# Substitutions in a nanobody against an AsnC family regulator

The target was an AsnC family transcriptional regulator from Acidianus.

Target: MNLNESSGKPVSAIVLVNTDAGGEEEVYNRLREMKEVSQVFIVYGVYDVVAVVEASDMETLRNFISSSIRKIPKVRSTLTMIIMESKLQEKA

Starting nanobody, numbered sequentially: QVQLVESGGGLVQAGGSLRLSCAASGFTSTILIMHWYRQAPGKEREWVAAITIGKGRTHYADSVKGRFTISRDNAKNTVYLQMNSLKPEDTAVYYCNVIALDPDLSVLQYWGQGTQVTVSA

Co-folded model of the target and the binder:
Amino acid sequence: MNLNESSGKPVSAIVLVNTDAGGEEEVYNRLREMKEVSQVFIVYGVYDVVAVVEASDMETLRNFISSSIRKIPKVRSTLTMIIMESKLQEKA
Amino acid sequence: QVQLVESGGGLVQAGGSLRLSCAASGFTSTILIMHWYRQAPGKEREWVAAITIGKGRTHYADSVKGRFTISRDNAKNTVYLQMNSLKPEDTAVYYCNVIALDPDLSVLQYWGQGTQVTVSA
Repeated sequence: MNLNESSGKPVSAIVLVNTDAGGEEEVYNRLREMKEVSQVFIVYGVYDVVAVVEASDMETLRNFISSSIRKIPKVRSTLTMIIMESKLQEKA
Repeated sequence: QVQLVESGGGLVQAGGSLRLSCAASGFTSTILIMHWYRQAPGKEREWVAAITIGKGRTHYADSVKGRFTISRDNAKNTVYLQMNSLKPEDTAVYYCNVIALDPDLSVLQYWGQGTQVTVSA
């Protein structure tokens, strides 16, 4: 039984954020202060801000995204990519 | 190109210590998380420890908590695994693993070639 192999391993997601025009820096600053957010970037492209989020389990992660990130002023939409590390394409 | 180079493995008696290093170079993508995994002969690869880039939070498998410490040196782009109070059960090939975000928003993982750790009774 391998249930405890990943006990303590965090779950992570990439949250792609579109903001209102000119809202990128405000959203970036709000995200970088949240403990669940390990990294945040302003980007150029289809999305405006990318946040890397971690939590102790999937339910906690989903609740944080829905109740905290989506309610930030000037956030227009979000797309969440759950990182399934066992399914990632390997390089090297 | 991208390279992950593990070092610091070897033969040690039970109760001893080793410090593994993983030097990451050649990344054009943003590193998100660095892991240590290990694989003993005939067993599945198992997760050992993680450090998230940015805030530097650390996480450990139950089997190594209190004995192993993951850390990093941003100046050298290197991650370490300090292994204390080693047991024969820790015998394995230890692999460095990096999760990275490419500019096109693909999430990819990279593996080093591994370093052997052997703990004798």

Nothing was measured; all structures and effects on binding were computed predictions.

## Thr30Tyr and His59Val

The first nanobody mutant had tyrosine in place of Thr30 (CDR1) and valine in place of His59 (CDR2). Threonine had touched target Phe41; histidine had rested on target Pro10 and hydrogen-bonded to Glu54. The mutant was a far worse predicted binder than the starting design, with no reliable pose to explain why.

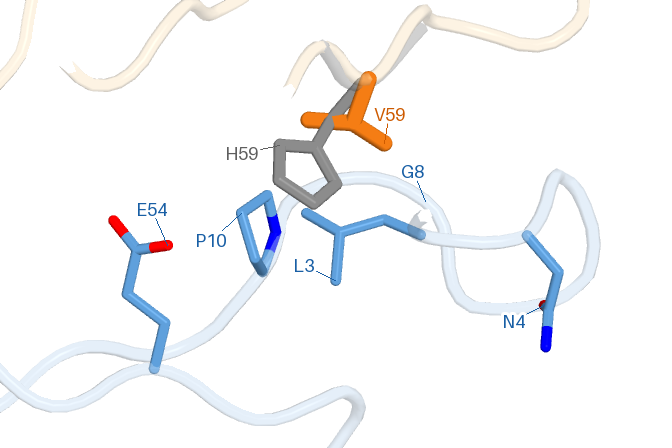
His59Val near target Pro10 and Glu54, with the old side chain gray, the new orange and the target blue. The close-ups each come from a single predicted structure, whose polar contacts are dashed; the description keeps to bonds found in a majority of the models.

## Ile31Tyr and His59Ile

Next came tyrosine in place of Ile31 (CDR1), whose backbone bonded to target Gln39, and isoleucine in place of His59. Predicted recognition was much poorer than in the starting design, and the pose uncertain. Like valine, isoleucine could not hydrogen-bond to target Glu54, a possible shared cause.

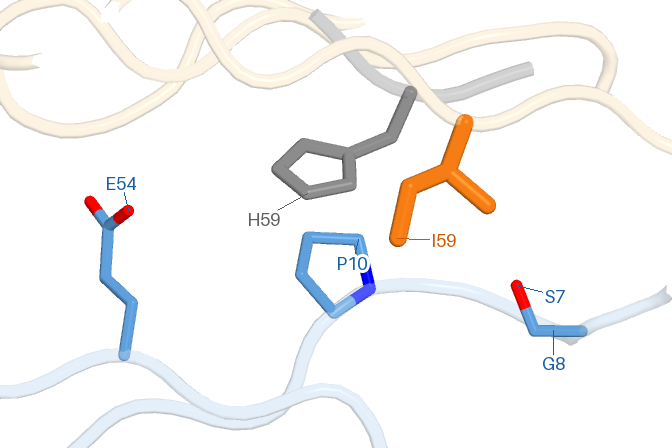
His59Ile beside target Pro10 and Glu54.

## Ile53Asp and Leu108Ile

This mutant had aspartate in place of Ile53 (CDR2), whose backbone bonded to target Gln39, and isoleucine in place of Leu108 (CDR3), which lay against target Gln89 and Lys91. Binding was presumably reduced. No dependable complex emerged, leaving the cause open.

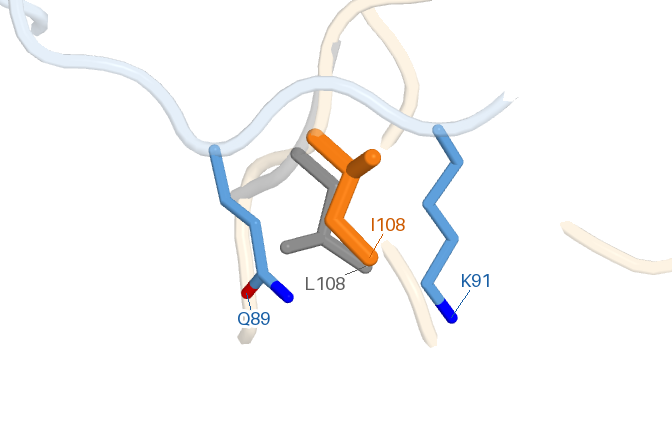
Leu108Ile beside target Gln89 and Lys91.

## Leu32Ile and Leu105Tyr

Isoleucine went in place of Leu32 (CDR1) and tyrosine in place of Leu105 (CDR3). The leucines had touched target Val52 and Leu16, respectively. Tighter binding was computed, and this mutant became the current lead.

Both contacts persisted, and Tyr105 also reached target Tyr47 and Val50, although binder Ile31 lost its backbone bond. The larger ring probably covered this hydrophobic patch better.

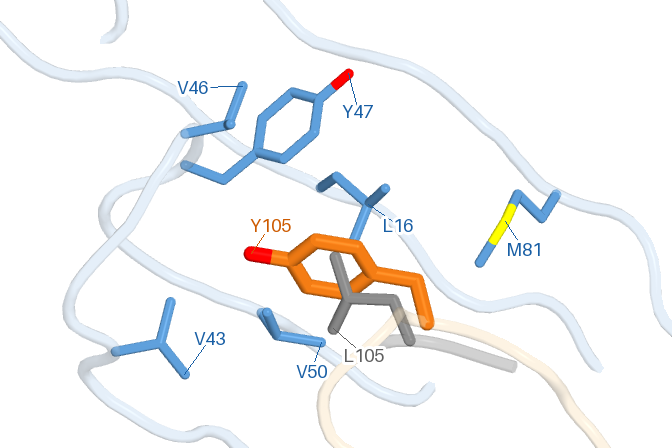
Leu105Tyr among target Leu16, Tyr47 and Val50.

## Ile53Val and Ile99Trp

The current lead received valine in place of Ile53, which touched target Gln39, and tryptophan in place of Ile99 (CDR3), which touched target Glu85 and Leu88. In the prediction the mutant bound more strongly, and both substitutions were carried forward.

Those contacts remained, and Trp99 added target Ile83. Target Glu85 switched its hydrogen bond from binder His35 to Tyr37, while binder Val107 reached target Ile14. Broader nonpolar packing may have helped.

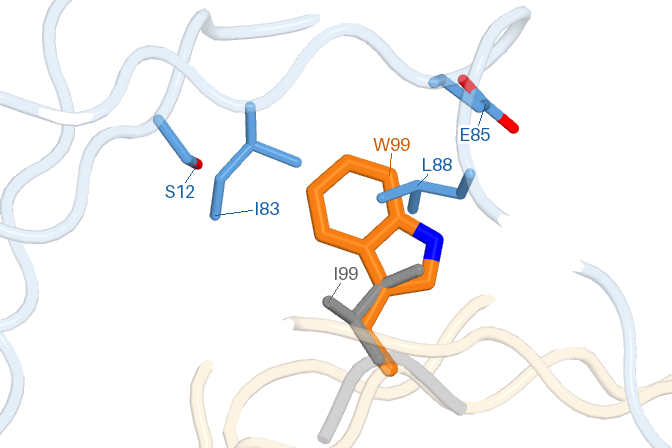
Ile99Trp with target Ile83, Glu85 and Leu88.

## Gly54Tyr, Val107Tyr and Leu108Asn

Tyrosines stood in place of Gly54 (CDR2) and Val107 (CDR3), and asparagine in place of Leu108. Glycine had grazed target Ser38 and Gln39; valine had nestled among target Ile14, Ile83 and Leu88. This was a much worse predicted binder than the current lead. Its placement was unresolved, but either ring may have been too bulky.

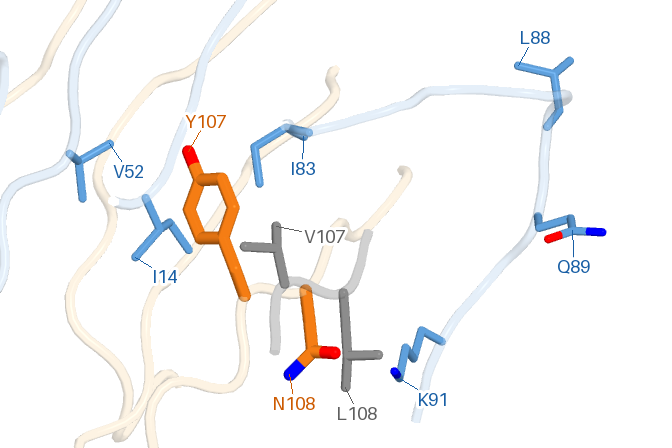
Val107Tyr and Leu108Asn near target Ile14, Ile83 and Gln89.

## Trp99Ile and Gln109His

Isoleucine returned in place of Trp99, with histidine in place of Gln109 (CDR3). Glutamine had paired backbones with target Gln89 and Lys91, bonded to the Glu85 backbone and touched Leu88 and Glu90. Predicted recognition was about equal to that of the current lead, which was retained.

Ile99 touched only target Ile83, His109 bonded to target Ser86, and binder Arg45 met target Leu88. These new contacts perhaps offset the lost ones.

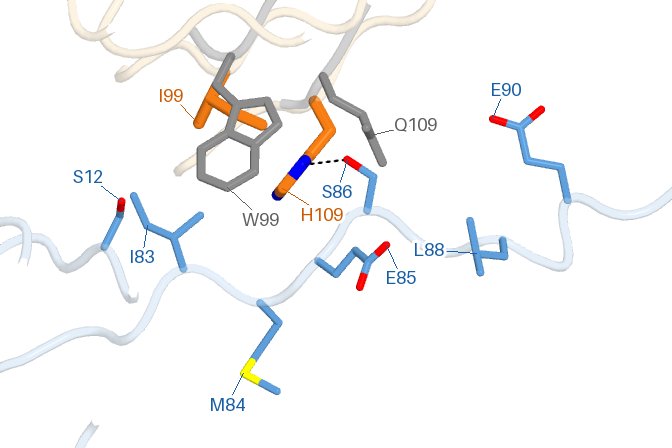
Trp99Ile and Gln109His near target Ile83, Ser86 and Leu88.

## Thr52Ile, His59Asp and Tyr110Ile

This mutant combined isoleucines in place of Thr52 (CDR2) and Tyr110 (CDR3), which touched target Ser38 and Lys91 respectively, with aspartate in place of His59. Expected binding was greatly reduced. No trustworthy pose resulted, though aspartate may have repelled target Glu54.

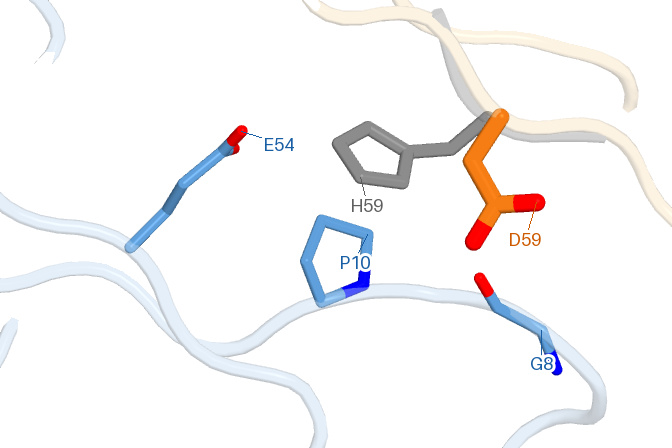
His59Asp, overlaid on the earlier pose, near target Pro10 and Glu54.

## Lys55Arg, Leu101Ala and Gln109Arg

Arginines went in place of Lys55 (CDR2) and Gln109, and alanine in place of Leu101 (CDR3). Lysine had bonded to the target backbone at Arg32, Met34 and Val37; leucine had touched target Ile14. Much weaker binding was computed, without a settled pose. Lost leucine packing or disturbed backbone pairing at binder position 109 could have been responsible.

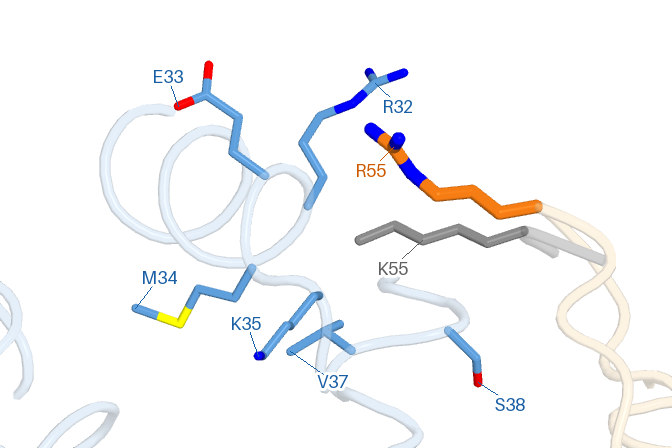
Lys55Arg, overlaid on the earlier pose, near target Arg32, Met34 and Val37.

## Tyr105Val and Val107Thr

Valine in place of Tyr105 and threonine in place of Val107 altered the residues covering target Leu16 and Ile14. The mutant was predicted to bind far less strongly than the current lead. Its pose was unreliable, but a smaller side chain and a more polar one plausibly suited this hydrophobic surface poorly.

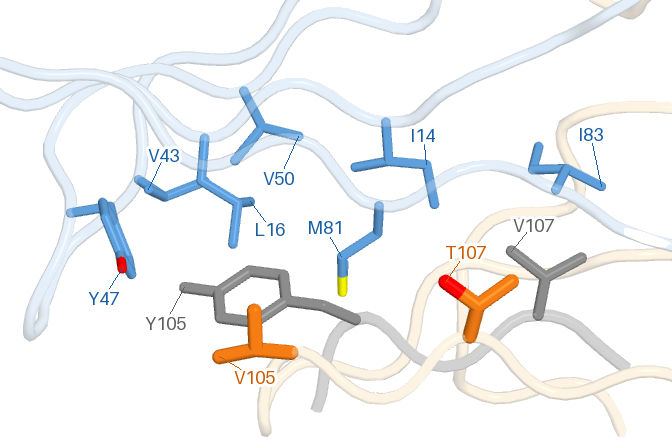
Tyr105Val and Val107Thr near target Ile14, Leu16 and Tyr47.

## Gly54Glu and Tyr105Leu

Glutamate stood in place of Gly54, beside target Gln39, and leucine in place of Tyr105, on the target's Leu16 patch. The mutant was a far worse binder in the model.

The new glutamate formed a salt bridge with target Arg32, but Leu105 missed target Tyr47, and binder Arg57 and His59 lost their bonds to target Glu54. One new charge pair apparently could not repay those losses.

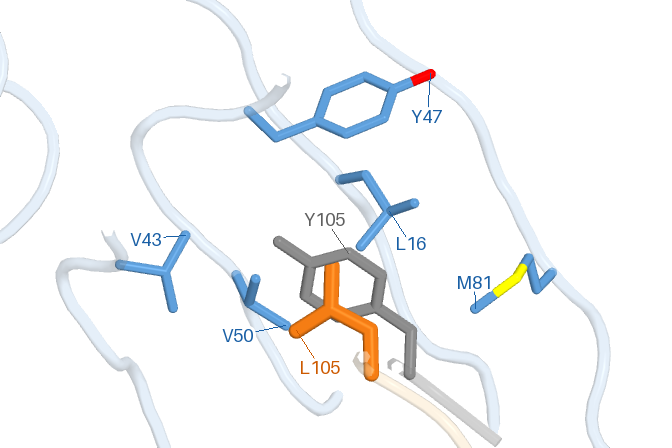
Tyr105Leu among target Leu16, Tyr47 and Val50.

## Gly54Arg and Val107Tyr

Arginine went in place of Gly54, which had scarcely met the target, and tyrosine in place of Val107, beside target Ile14 and Ile83. Computed recognition was far poorer than in the current lead. No pose was convincing; crowding at either site was again possible.

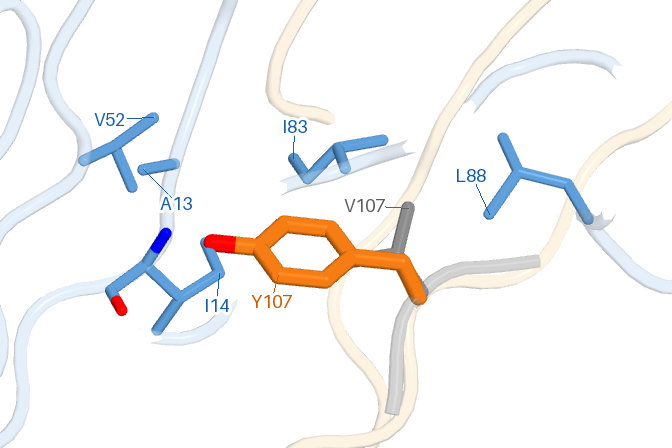
Val107Tyr, overlaid on the earlier pose, among target Ile14, Ile83 and Leu88.

## Thr52Ser, Lys55Arg and Arg57Asn

CDR2 received serine in place of Thr52, arginine in place of Lys55 and asparagine in place of Arg57. The first two had touched target Ser38; Arg57 had bonded to the target's Lys35 backbone and formed a salt bridge with its Glu54. Binding was presumably enhanced, making this mutant the current lead.

Arg55 kept lysine's hydrogen bonds and added backbone pairing with target Ser38. Asn57 hydrogen-bonded to both former partners, while Ser52 made little contact. The loop may have fitted the target backbone better, though no single substitution could be credited.

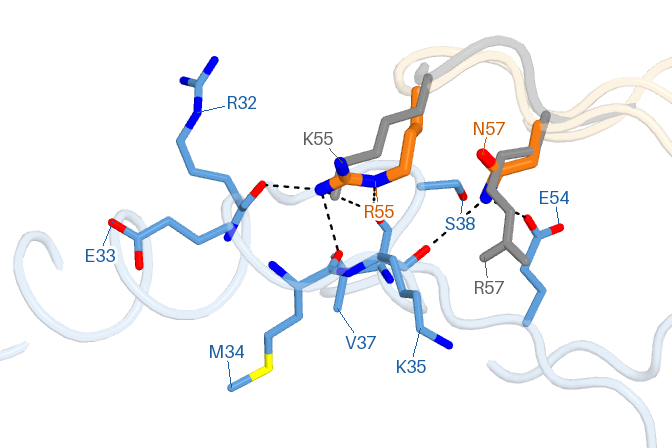
Lys55Arg and Arg57Asn near target Lys35, Ser38 and Glu54.

## Arg55Trp and Leu108Phe

Tryptophan stood in place of Arg55, which gripped the target backbone, and phenylalanine in place of Leu108, beside target Gln89 and Lys91. Weaker binding was computed.

Phe108 kept those neighbors. Trp55 still bonded to target Met34 and Val37 but no longer to Arg32 or Ser38, suggesting that this site preferred a flexible donor of several hydrogen bonds.

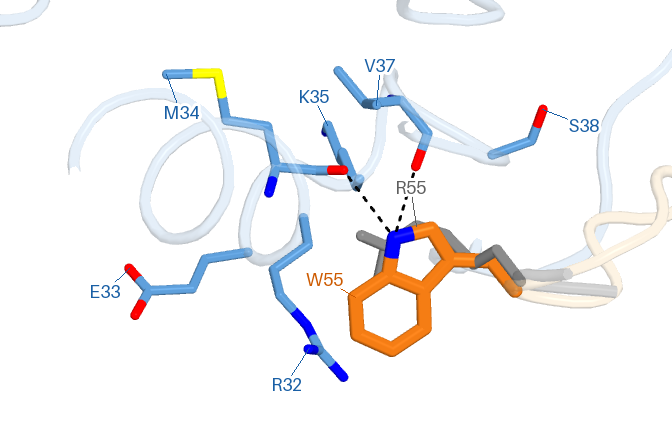
Arg55Trp near target Arg32, Met34 and Val37.

## Ser52Thr, Arg55Lys and Trp99Ile

Starting residues returned: threonine in place of Ser52 and lysine in place of Arg55, both near target Ser38, and isoleucine in place of Trp99, beside target Ile83. The mutant was predicted to bind less strongly than the current lead.

Lys55 preserved the backbone bonds, but Ile99 lost target Ile83, binder Val107 lost target Ile14, and binder Asn57 released target Lys35. Thinner packing and the missing bond may both have mattered.

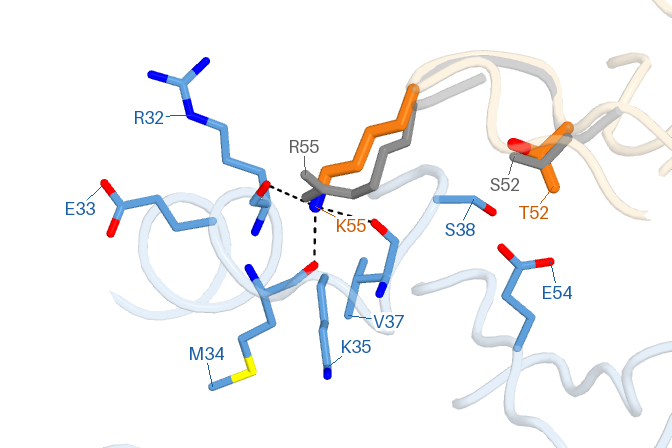
Ser52Thr and Arg55Lys near target Val37, Ser38 and Glu54.

## Leu101Val, Leu108Ile and Tyr110Leu

CDR3 received valine in place of Leu101, isoleucine in place of Leu108 and leucine in place of Tyr110. Together the old residues had covered target Ile14, Gln89 and Lys91. The mutant was a far worse predicted binder, with no credible pose. All the replacements were hydrophobic, so shape probably mattered.

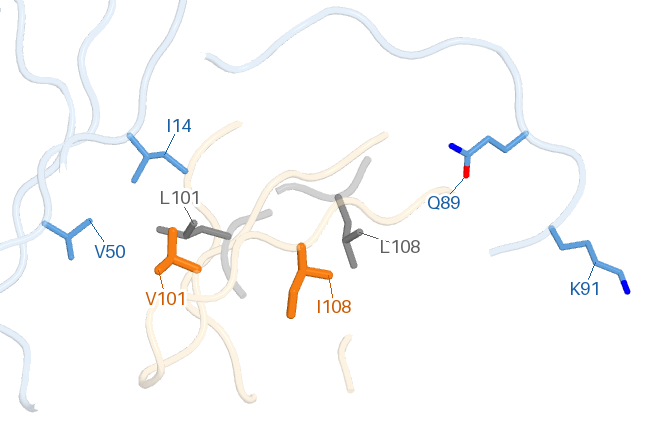
Leu101Val and Leu108Ile near target Ile14, Gln89 and Lys91.

## Ser52Tyr, Arg55Trp and His59Asn

Tyrosine went in place of Ser52 and asparagine in place of His59, both near target Glu54, with tryptophan in place of the backbone-binding Arg55. Modelled recognition was much poorer than in the current lead.

Tyr52 gained a bond to target Ser12 and Asn59 kept histidine's contacts, but Trp55 made no hydrogen bonds to the target, and binder Tyr37 and Asp62 released target Lys9 and Ser7. These losses likely outweighed the gains.

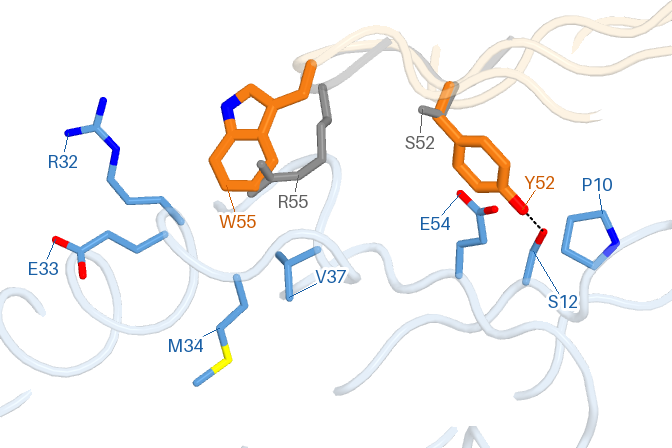
Ser52Tyr and Arg55Trp near target Ser12, Met34 and Glu54.

## The final design and the target's preferences

The best design was the Thr52Ser, Lys55Arg and Arg57Asn mutant, which also inherited Ile32, Val53, Trp99 and Tyr105. Its predicted binding was far better than at the start, with a confidently modelled interface.

Final nanobody: QVQLVESGGGLVQAGGSLRLSCAASGFTSTIIIMHWYRQAPGKEREWVAAISVGRGNTHYADSVKGRFTISRDNAKNTVYLQMNSLKPEDTAVYYCNVWALDPDYSVLQYWGQGTQVTVSA

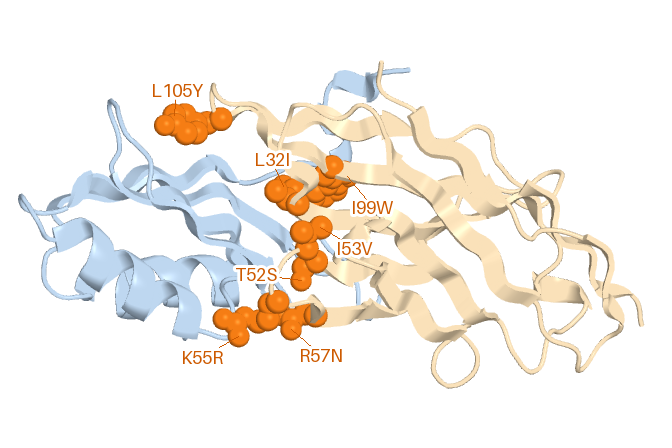
The final complex, with the target pale blue, the binder pale orange and the changed side chains as orange spheres.

In CDR3, the predictions favored aromatic residues at 105, against target Leu16, Tyr47 and Val50, and at 99, against target Ile83 and Leu88, although Ile99 with His109 did about as well. They favored aliphatic Leu101 and Val107 on target Ile14, and Leu108, Gln109 and Tyr110 along the target strand from Gln89 to Lys91. In CDR2, they favored hydrogen bonding: a long, flexible donor at 55 for the target backbone, and Asn57 and His59 for target Glu54.

Because substitutions always came in groups, individual blame remained an inference. The predictions nevertheless favored avoiding large residues at binder position 54, tryptophan at 55, replacement of His59 or Val107, and smaller side chains at 101, 105 or 110.